# Antibody variants against a CENP-V/GFA domain protein

The target is a CENP-V/GFA domain-containing protein from Betaproteobacteria.

Target sequence (residues cited without a prefix): MHQGSCHCGAVRLRLPSTPTVATKCNCSLCRRIGGPWVYFELGTVEFEGHPEHTVAYVQGDRTLSTIHCRTCGCVTHWEPLPPTPGTRHGVNLGNFDPALIASVRVRRFDGAETWTFLDE

Starting Fv (heavy chain H: and light chain L:, each numbered sequentially): VH: QVQLVQSGAEVKKPGSSVKVSCKASGYISSSGYMNWVRQAPGQGLEYLGIIIILYGSTNYNEKFKGRVTITADKSTSTAYMELSSLRSEDTAVYYCARLVTTPEDDPGGIQVWGQGTMVTVSS VL: DVVMTQSPLSLPVTLGQPASISCRSSQSLLNDYDEQTLYWFQQRPGQSPRRLIYQASNRDSGVPDRFSGSGSGTDFTLKISRVEAEDVGVYYCMQSSEGLRTFGQGTKLEIK

Every structure and every effect on binding described here is a computational prediction, not a measurement.

## CDR-H2 and the Pro83–Pro85 loop

Mutating H:Ile52 to Trp gives a poorer predicted binder than the starting design. The isoleucine rests against Leu42 and Pro85, and the indole keeps both while reaching Pro83. However, the pose shifts, separating H:Tyr55 from Leu42, H:Asn59 from Pro85 and H:Ser29 from Glu46. The larger ring seems to fit only at its neighbours' expense. The starting design remains the parent, the best design so far and the basis of the next variant.

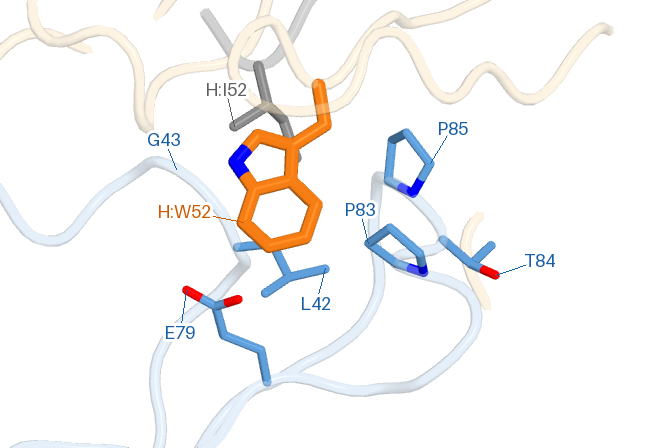
H:Ile52 (gray) to Trp (orange), with target residues including Leu42, Pro83 and Pro85 in blue. These views use one predicted model apiece and draw its polar contacts as dashes; only those that persist from model to model count as bonds in the text.

With H:Ser57 changed to Asp, the antibody is predicted to bind far more weakly, and the mutation is dropped. The serine hydrogen-bonds to the backbone of Pro83 and lies against Pro85. The variant cannot be placed reliably on the target, so its contacts are unknown. One possible cause is that a carboxylate cannot replace a hydroxyl as donor to a backbone carbonyl.

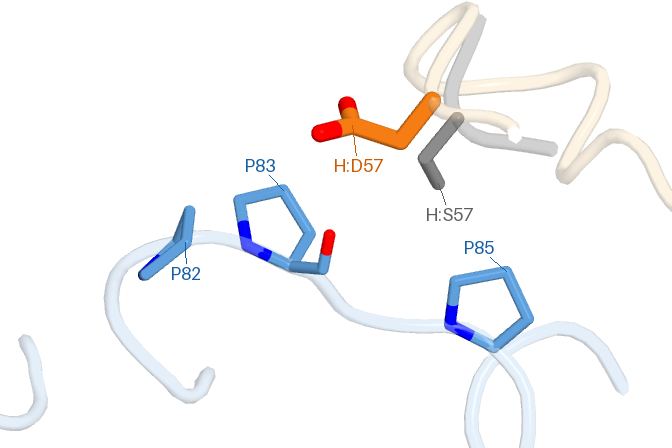
H:Ser57 to Asp, shown with Pro82, Pro83 and Pro85.

## CDR-H1 and CDR-H3 around Gly43 and Glu46

The combination of H:Tyr33 to Asn and H:Pro103 to Val is strongly favored by the calculation and becomes the parent. The tyrosine covers Glu41 through Thr44, hydrogen-bonding to Glu41 and the Leu42 backbone. With asparagine, these contacts give way to a hydrogen bond between its main chain and that of Gly43. H:Val103 only grazes Met1, where proline met His2. Elsewhere, H:Leu99 gains Pro16 and H:Thr101 hydrogen-bonds to Glu46. Removing the bulky ring may let the backbones approach, although the effects of the two mutations cannot be separated.

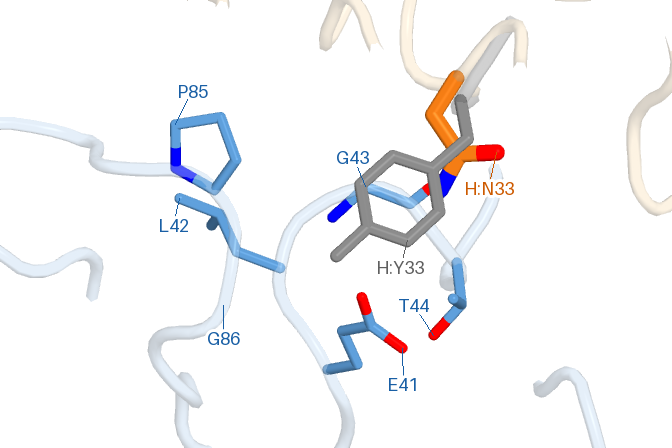
H:Tyr33 to Asn, beside Glu41 through Thr44, Pro85 and Gly86.

Pairing H:Gly109 to Phe with L:Asn31 to Trp leaves predicted binding about the same, and neither is kept. The phenylalanine lies against Arg14 and Glu46, replacing the glycine's main-chain hydrogen bond to Pro16, while the tryptophan makes fuller contact with Arg88. In a shifted pose, H:Asp106 forms a salt bridge with Arg14, but H:Leu99 and H:Thr101 leave Pro16 and the threonine's bond to Glu46 breaks. Gains and losses appear to cancel.

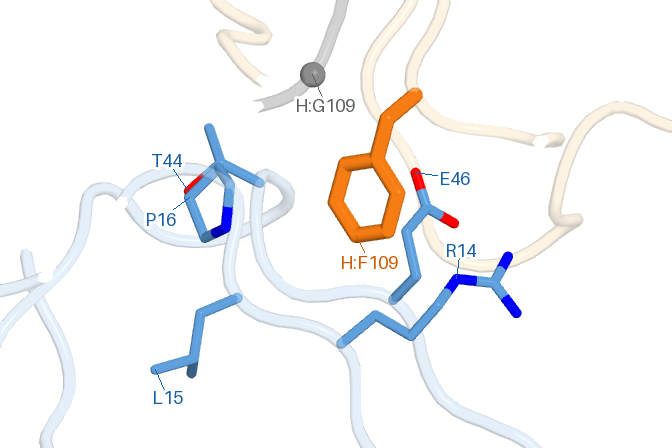
H:Gly109 to Phe, with Arg14, Pro16 and Glu46 among the surrounding residues.

H:Val100 to Phe is disfavored by the calculation, so the parent stands. The valine makes only glancing contact with Glu46, whereas the ring settles on Thr44. H:Thr102 picks up Pro16, but H:Leu99 and H:Thr101 both lose it. In this parent, making room for the ring apparently disturbs the loop's hold on the proline.

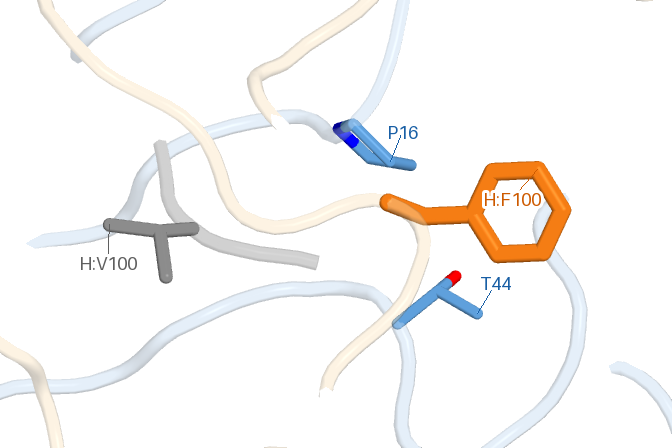
H:Val100 to Phe near Pro16 and Thr44, with the parent superimposed on the variant's pose.

A variant carrying H:Ser29 to Phe and H:Gly32 to Asn is predicted to bind about as well as the parent, and is set aside. The phenylalanine gives up the serine's contact with Glu46 and finds no lasting partner. The asparagine hydrogen-bonds to Glu46, where glycine only skimmed Gly43. The antibody moves, bringing H:Ile28 against Glu46 and Glu48, while CDR-H3 loses contacts with Pro16 and Glu46. This looks like an even trade between the loops.

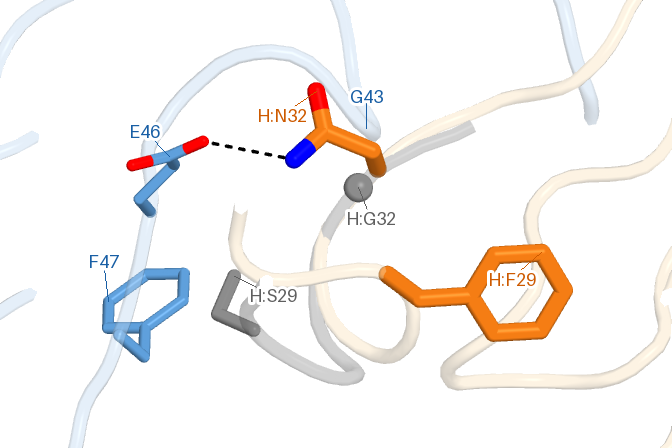
H:Gly32 to Asn and H:Ser29 to Phe, shown with Gly43, Glu46 and Phe47.

## Heavy-chain contacts at Pro83, Pro16 and Gly43

Changing H:Ser57 to Trp together with H:Pro107 to Asn yields a poorer predicted binder, which is not retained. The indole lies against Pro82 and Pro83, but the serine's hydrogen bond and its contact with Pro85 are gone. Position H:107 is peripheral with either residue. Despite some gains nearby, H:Thr101 also disengages from Pro16 and Glu46. Taken with the aspartate variant, this suggests that a small hydroxyl suits H:57, though the second mutation may contribute.

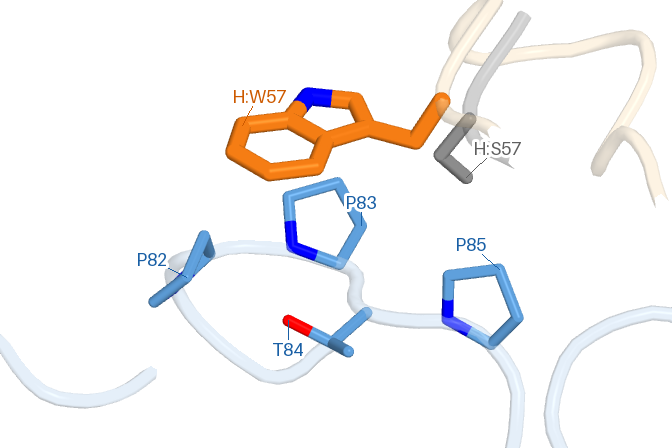
H:Ser57 to Trp, beside the loop from Pro82 to Pro85.

Predicted binding hardly changes on mutating H:Thr101 to Val, and the threonine stays. Valine has a similar shape but lacks the hydroxyl that bonds to Glu46. Its backbone still bonds to Glu46 and now also to Arg14, and its packing extends to Arg14 and Leu15. H:Ser29 gains a hydrogen bond to Glu46 as well. The hydroxyl thus seems dispensable when other contacts compensate.

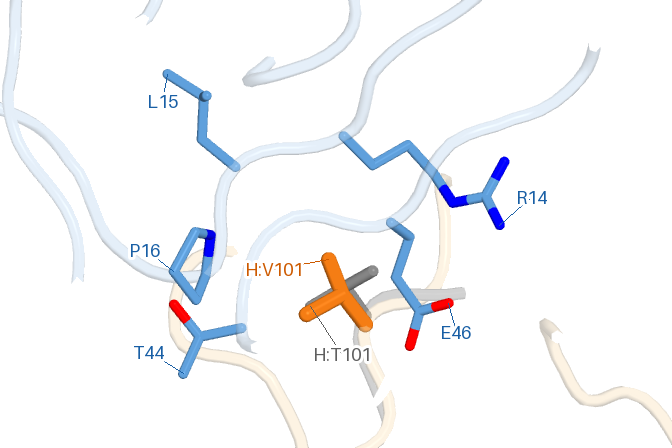
H:Thr101 to Val, among Arg14, Leu15, Pro16, Thr44 and Glu46.

The variant with H:Asn33 to Tyr and H:Gly108 to Leu is predicted to bind more weakly, and the parent is unchanged. Tyrosine contacts Gly43 and Thr44 without the main-chain bond to Gly43. Leucine reaches Arg14, where glycine brushed Pro16 and Ser17. The pose shifts, and although H:Asp106 pairs with Arg14, H:Leu99 loses Pro16 and H:Thr101 loses Glu46. Contacts that arrived with the asparagine therefore leave with it, supporting a smaller residue at H:33 without isolating its effect.

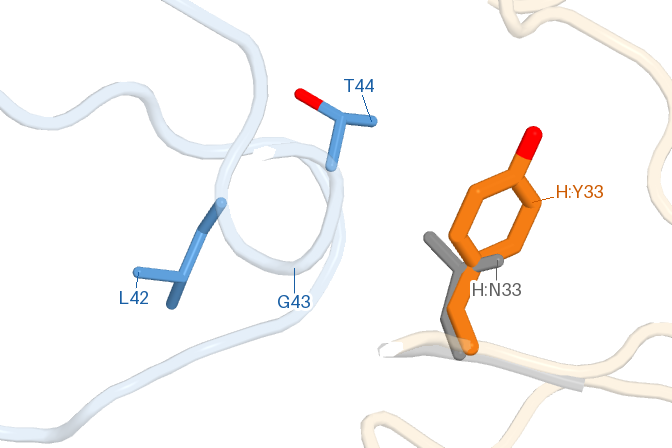
H:Asn33 to Tyr, next to Leu42, Gly43 and Thr44.

## CDR-H3 beside Ser17 and Thr44

Together, H:Ser29 to Phe and H:Val103 to Pro make a better predicted binder, which becomes the parent. The phenylalanine again has no persistent target contact, while the proline rests on Ser17 in place of valine's faint touch on Met1. In the shifted pose, H:Ile28 meets Glu46 and Glu48 and bonds to Glu46 through its backbone. Losses include the salt bridge from H:Arg98 to Glu46 and the contact of H:Ser57 with Pro85. Proline may stiffen CDR-H3 and phenylalanine may reposition CDR-H1, but neither can be credited alone.

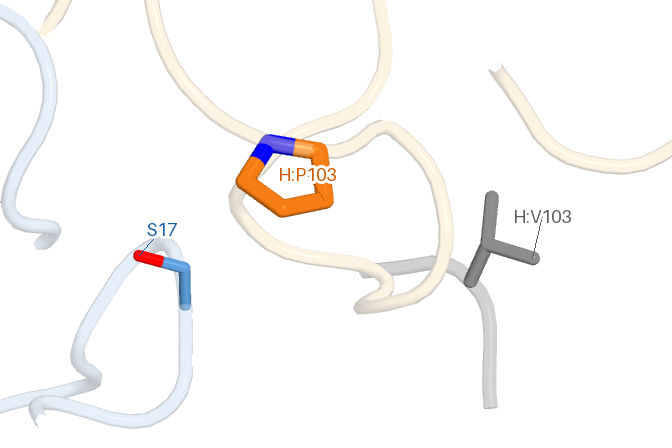
H:Val103 to Pro near Ser17, with the parent overlaid on the variant's pose.

On this parent, H:Val100 to Phe is predicted to bind more tightly and is carried forward. Valine contacts Thr44 alone, whereas the ring spans Thr44 and Pro16. The H:Arg98 salt bridge and the contact of H:Ser57 with Pro85 return, although the H:Ile28 backbone bond is lost. The same mutation is disfavored in the earlier parent, where the ring does not engage Pro16. Aromatic rings pair well with proline, so the benefit probably depends on a pose that brings them together.

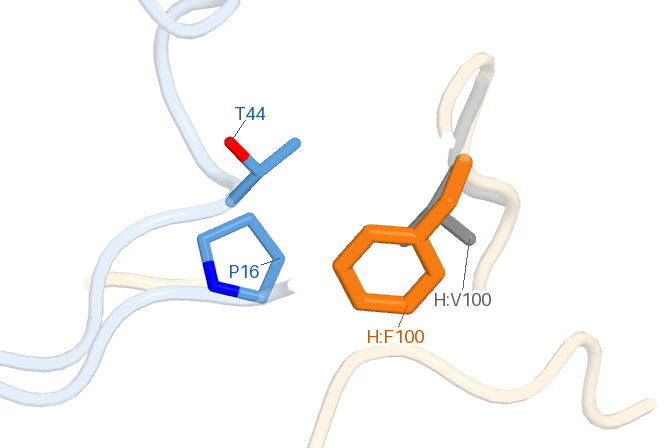
H:Val100 to Phe, shown with Pro16 and Thr44.

The calculation strongly disfavors H:Ile50 to Leu combined with H:Phe100 to Ile, and both are discarded. H:Leu50 keeps only a trace of the contact with Pro85, and H:Ile100 holds Thr44 but not Pro16. H:Asn33 also loses a hydrogen bond to Gly43, H:Thr102 leaves Phe40, and H:Asp105 leaves Ser17. Both replacements are hydrophobic, so shape and reach are the likely issue, at either position or both.

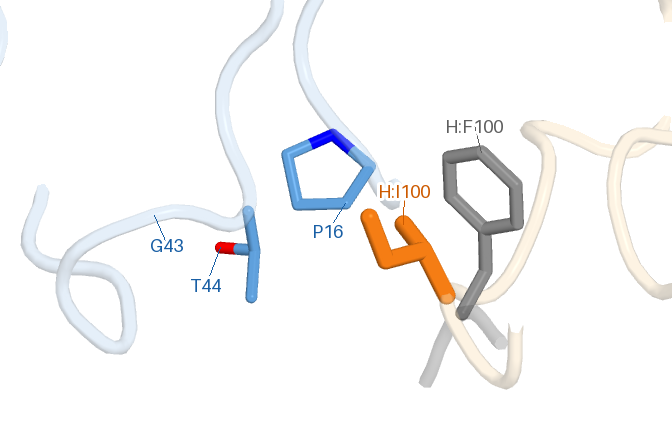
H:Phe100 to Ile near Pro16, Gly43 and Thr44, with the parent superimposed on the variant's pose.

## CDR-L1 and Arg88

Mutating H:Pro103 to Glu and L:Glu35 to Asp produces a poorer predicted binder, which is not adopted. Either residue at H:103 makes only light contact with Pro16 and Ser17. L:Glu35, however, forms a salt bridge with Arg88, while the aspartate has no stable partner, plausibly because it is one methylene shorter. H:Thr102 also loses Phe40, so a loosened CDR-H3 may share responsibility.

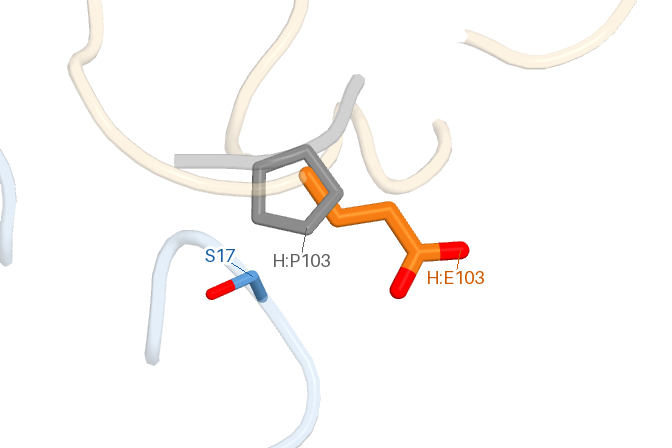
H:Pro103 to Glu, shown with Ser17.

With L:Asn31 mutated to Val, the antibody is predicted to bind far more weakly, and the asparagine is kept. Both residues scarcely reach Arg88, so the local contacts do not explain the result. Further away, L:Tyr33 gains Arg107 and Phe117, while the heavy chain loses packing at Gly43, Pro16 and Phe40. The branched valine may reshape CDR-L1 and alter how the whole Fv sits. Size alone is an unlikely cause, since an earlier paired variant tolerates tryptophan here.

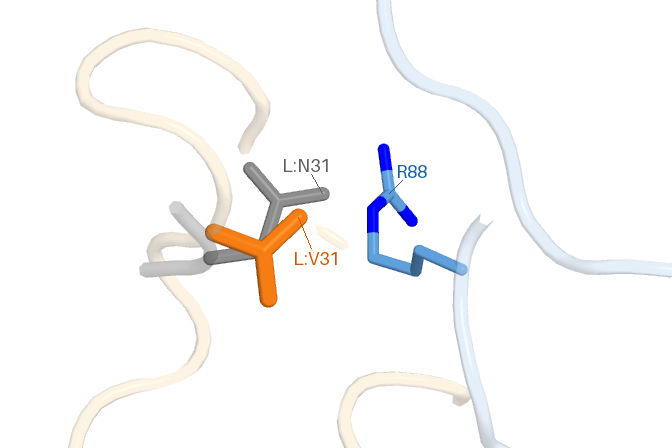
L:Asn31 to Val near Arg88, with the parent overlaid on the variant's pose.

## The base of CDR-H1

H:Met34 to Ile makes no appreciable difference to predicted binding and is not carried forward. Neither residue contacts the target consistently. This position usually faces the antibody's core, where either hydrophobic side chain presumably serves.

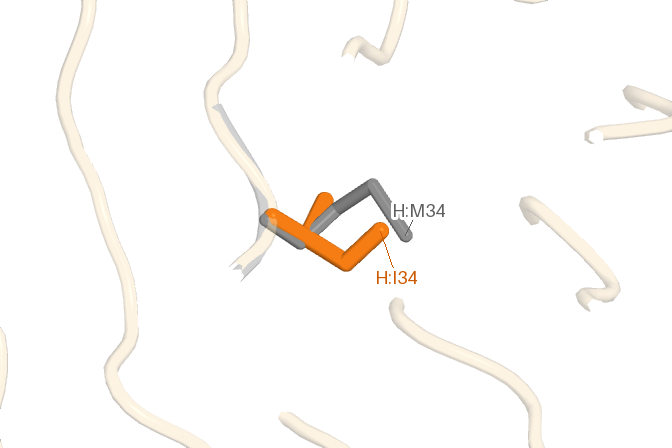
H:Met34 to Ile, with no target residue near enough to be drawn.

## The interface as a whole

The best design is a far better predicted binder than the start, and differs from it by H:Ser29 to Phe, H:Tyr33 to Asn and H:Val100 to Phe.

Its sequence is: VH: QVQLVQSGAEVKKPGSSVKVSCKASGYIFSSGNMNWVRQAPGQGLEYLGIIIILYGSTNYNEKFKGRVTITADKSTSTAYMELSSLRSEDTAVYYCARLFTTPEDDPGGIQVWGQGTMVTVSS VL: DVVMTQSPLSLPVTLGQPASISCRSSQSLLNDYDEQTLYWFQQRPGQSPRRLIYQASNRDSGVPDRFSGSGSGTDFTLKISRVEAEDVGVYYCMQSSEGLRTFGQGTKLEIK

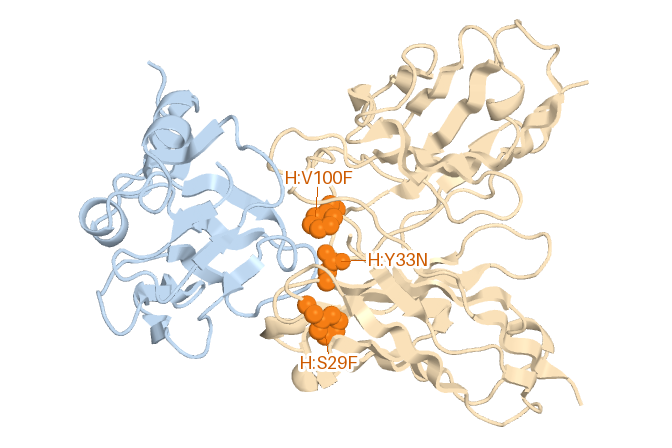
The final complex, with the target pale blue, the antibody pale orange and the side chains that differ from the start as orange spheres.

The predictions favor a binder that hydrogen-bonds to the target's backbone through small polar residues: H:Ser31 at Val45 and Phe47, H:Asn33 at Gly43, H:Ser57 at Pro83 and H:Asp105 at Thr18. They also favor closely fitted nonpolar surfaces, with H:Ile50 and H:Ile52 on Pro85, H:Tyr55 across Leu42 and Pro83 while bonding to Glu79, and an aromatic ring at H:100, provided that it reaches Pro16 as well as Thr44. Long charged side chains complete the modelled interface, pairing H:Arg98 with Glu46, L:Arg101 with Glu41 and L:Glu35 with Arg88.

The calculations argue against tryptophan at H:52, aspartate at H:57 and valine at L:31. Less certainly, because the evidence comes from paired mutations, they disfavor large rings at H:33 and H:57, leucine at H:50 with isoleucine at H:100, and a shorter acid at L:35 with glutamate at H:103. Overall, they favor added bulk only where it fits the pose and leaves the neighbouring contacts largely intact.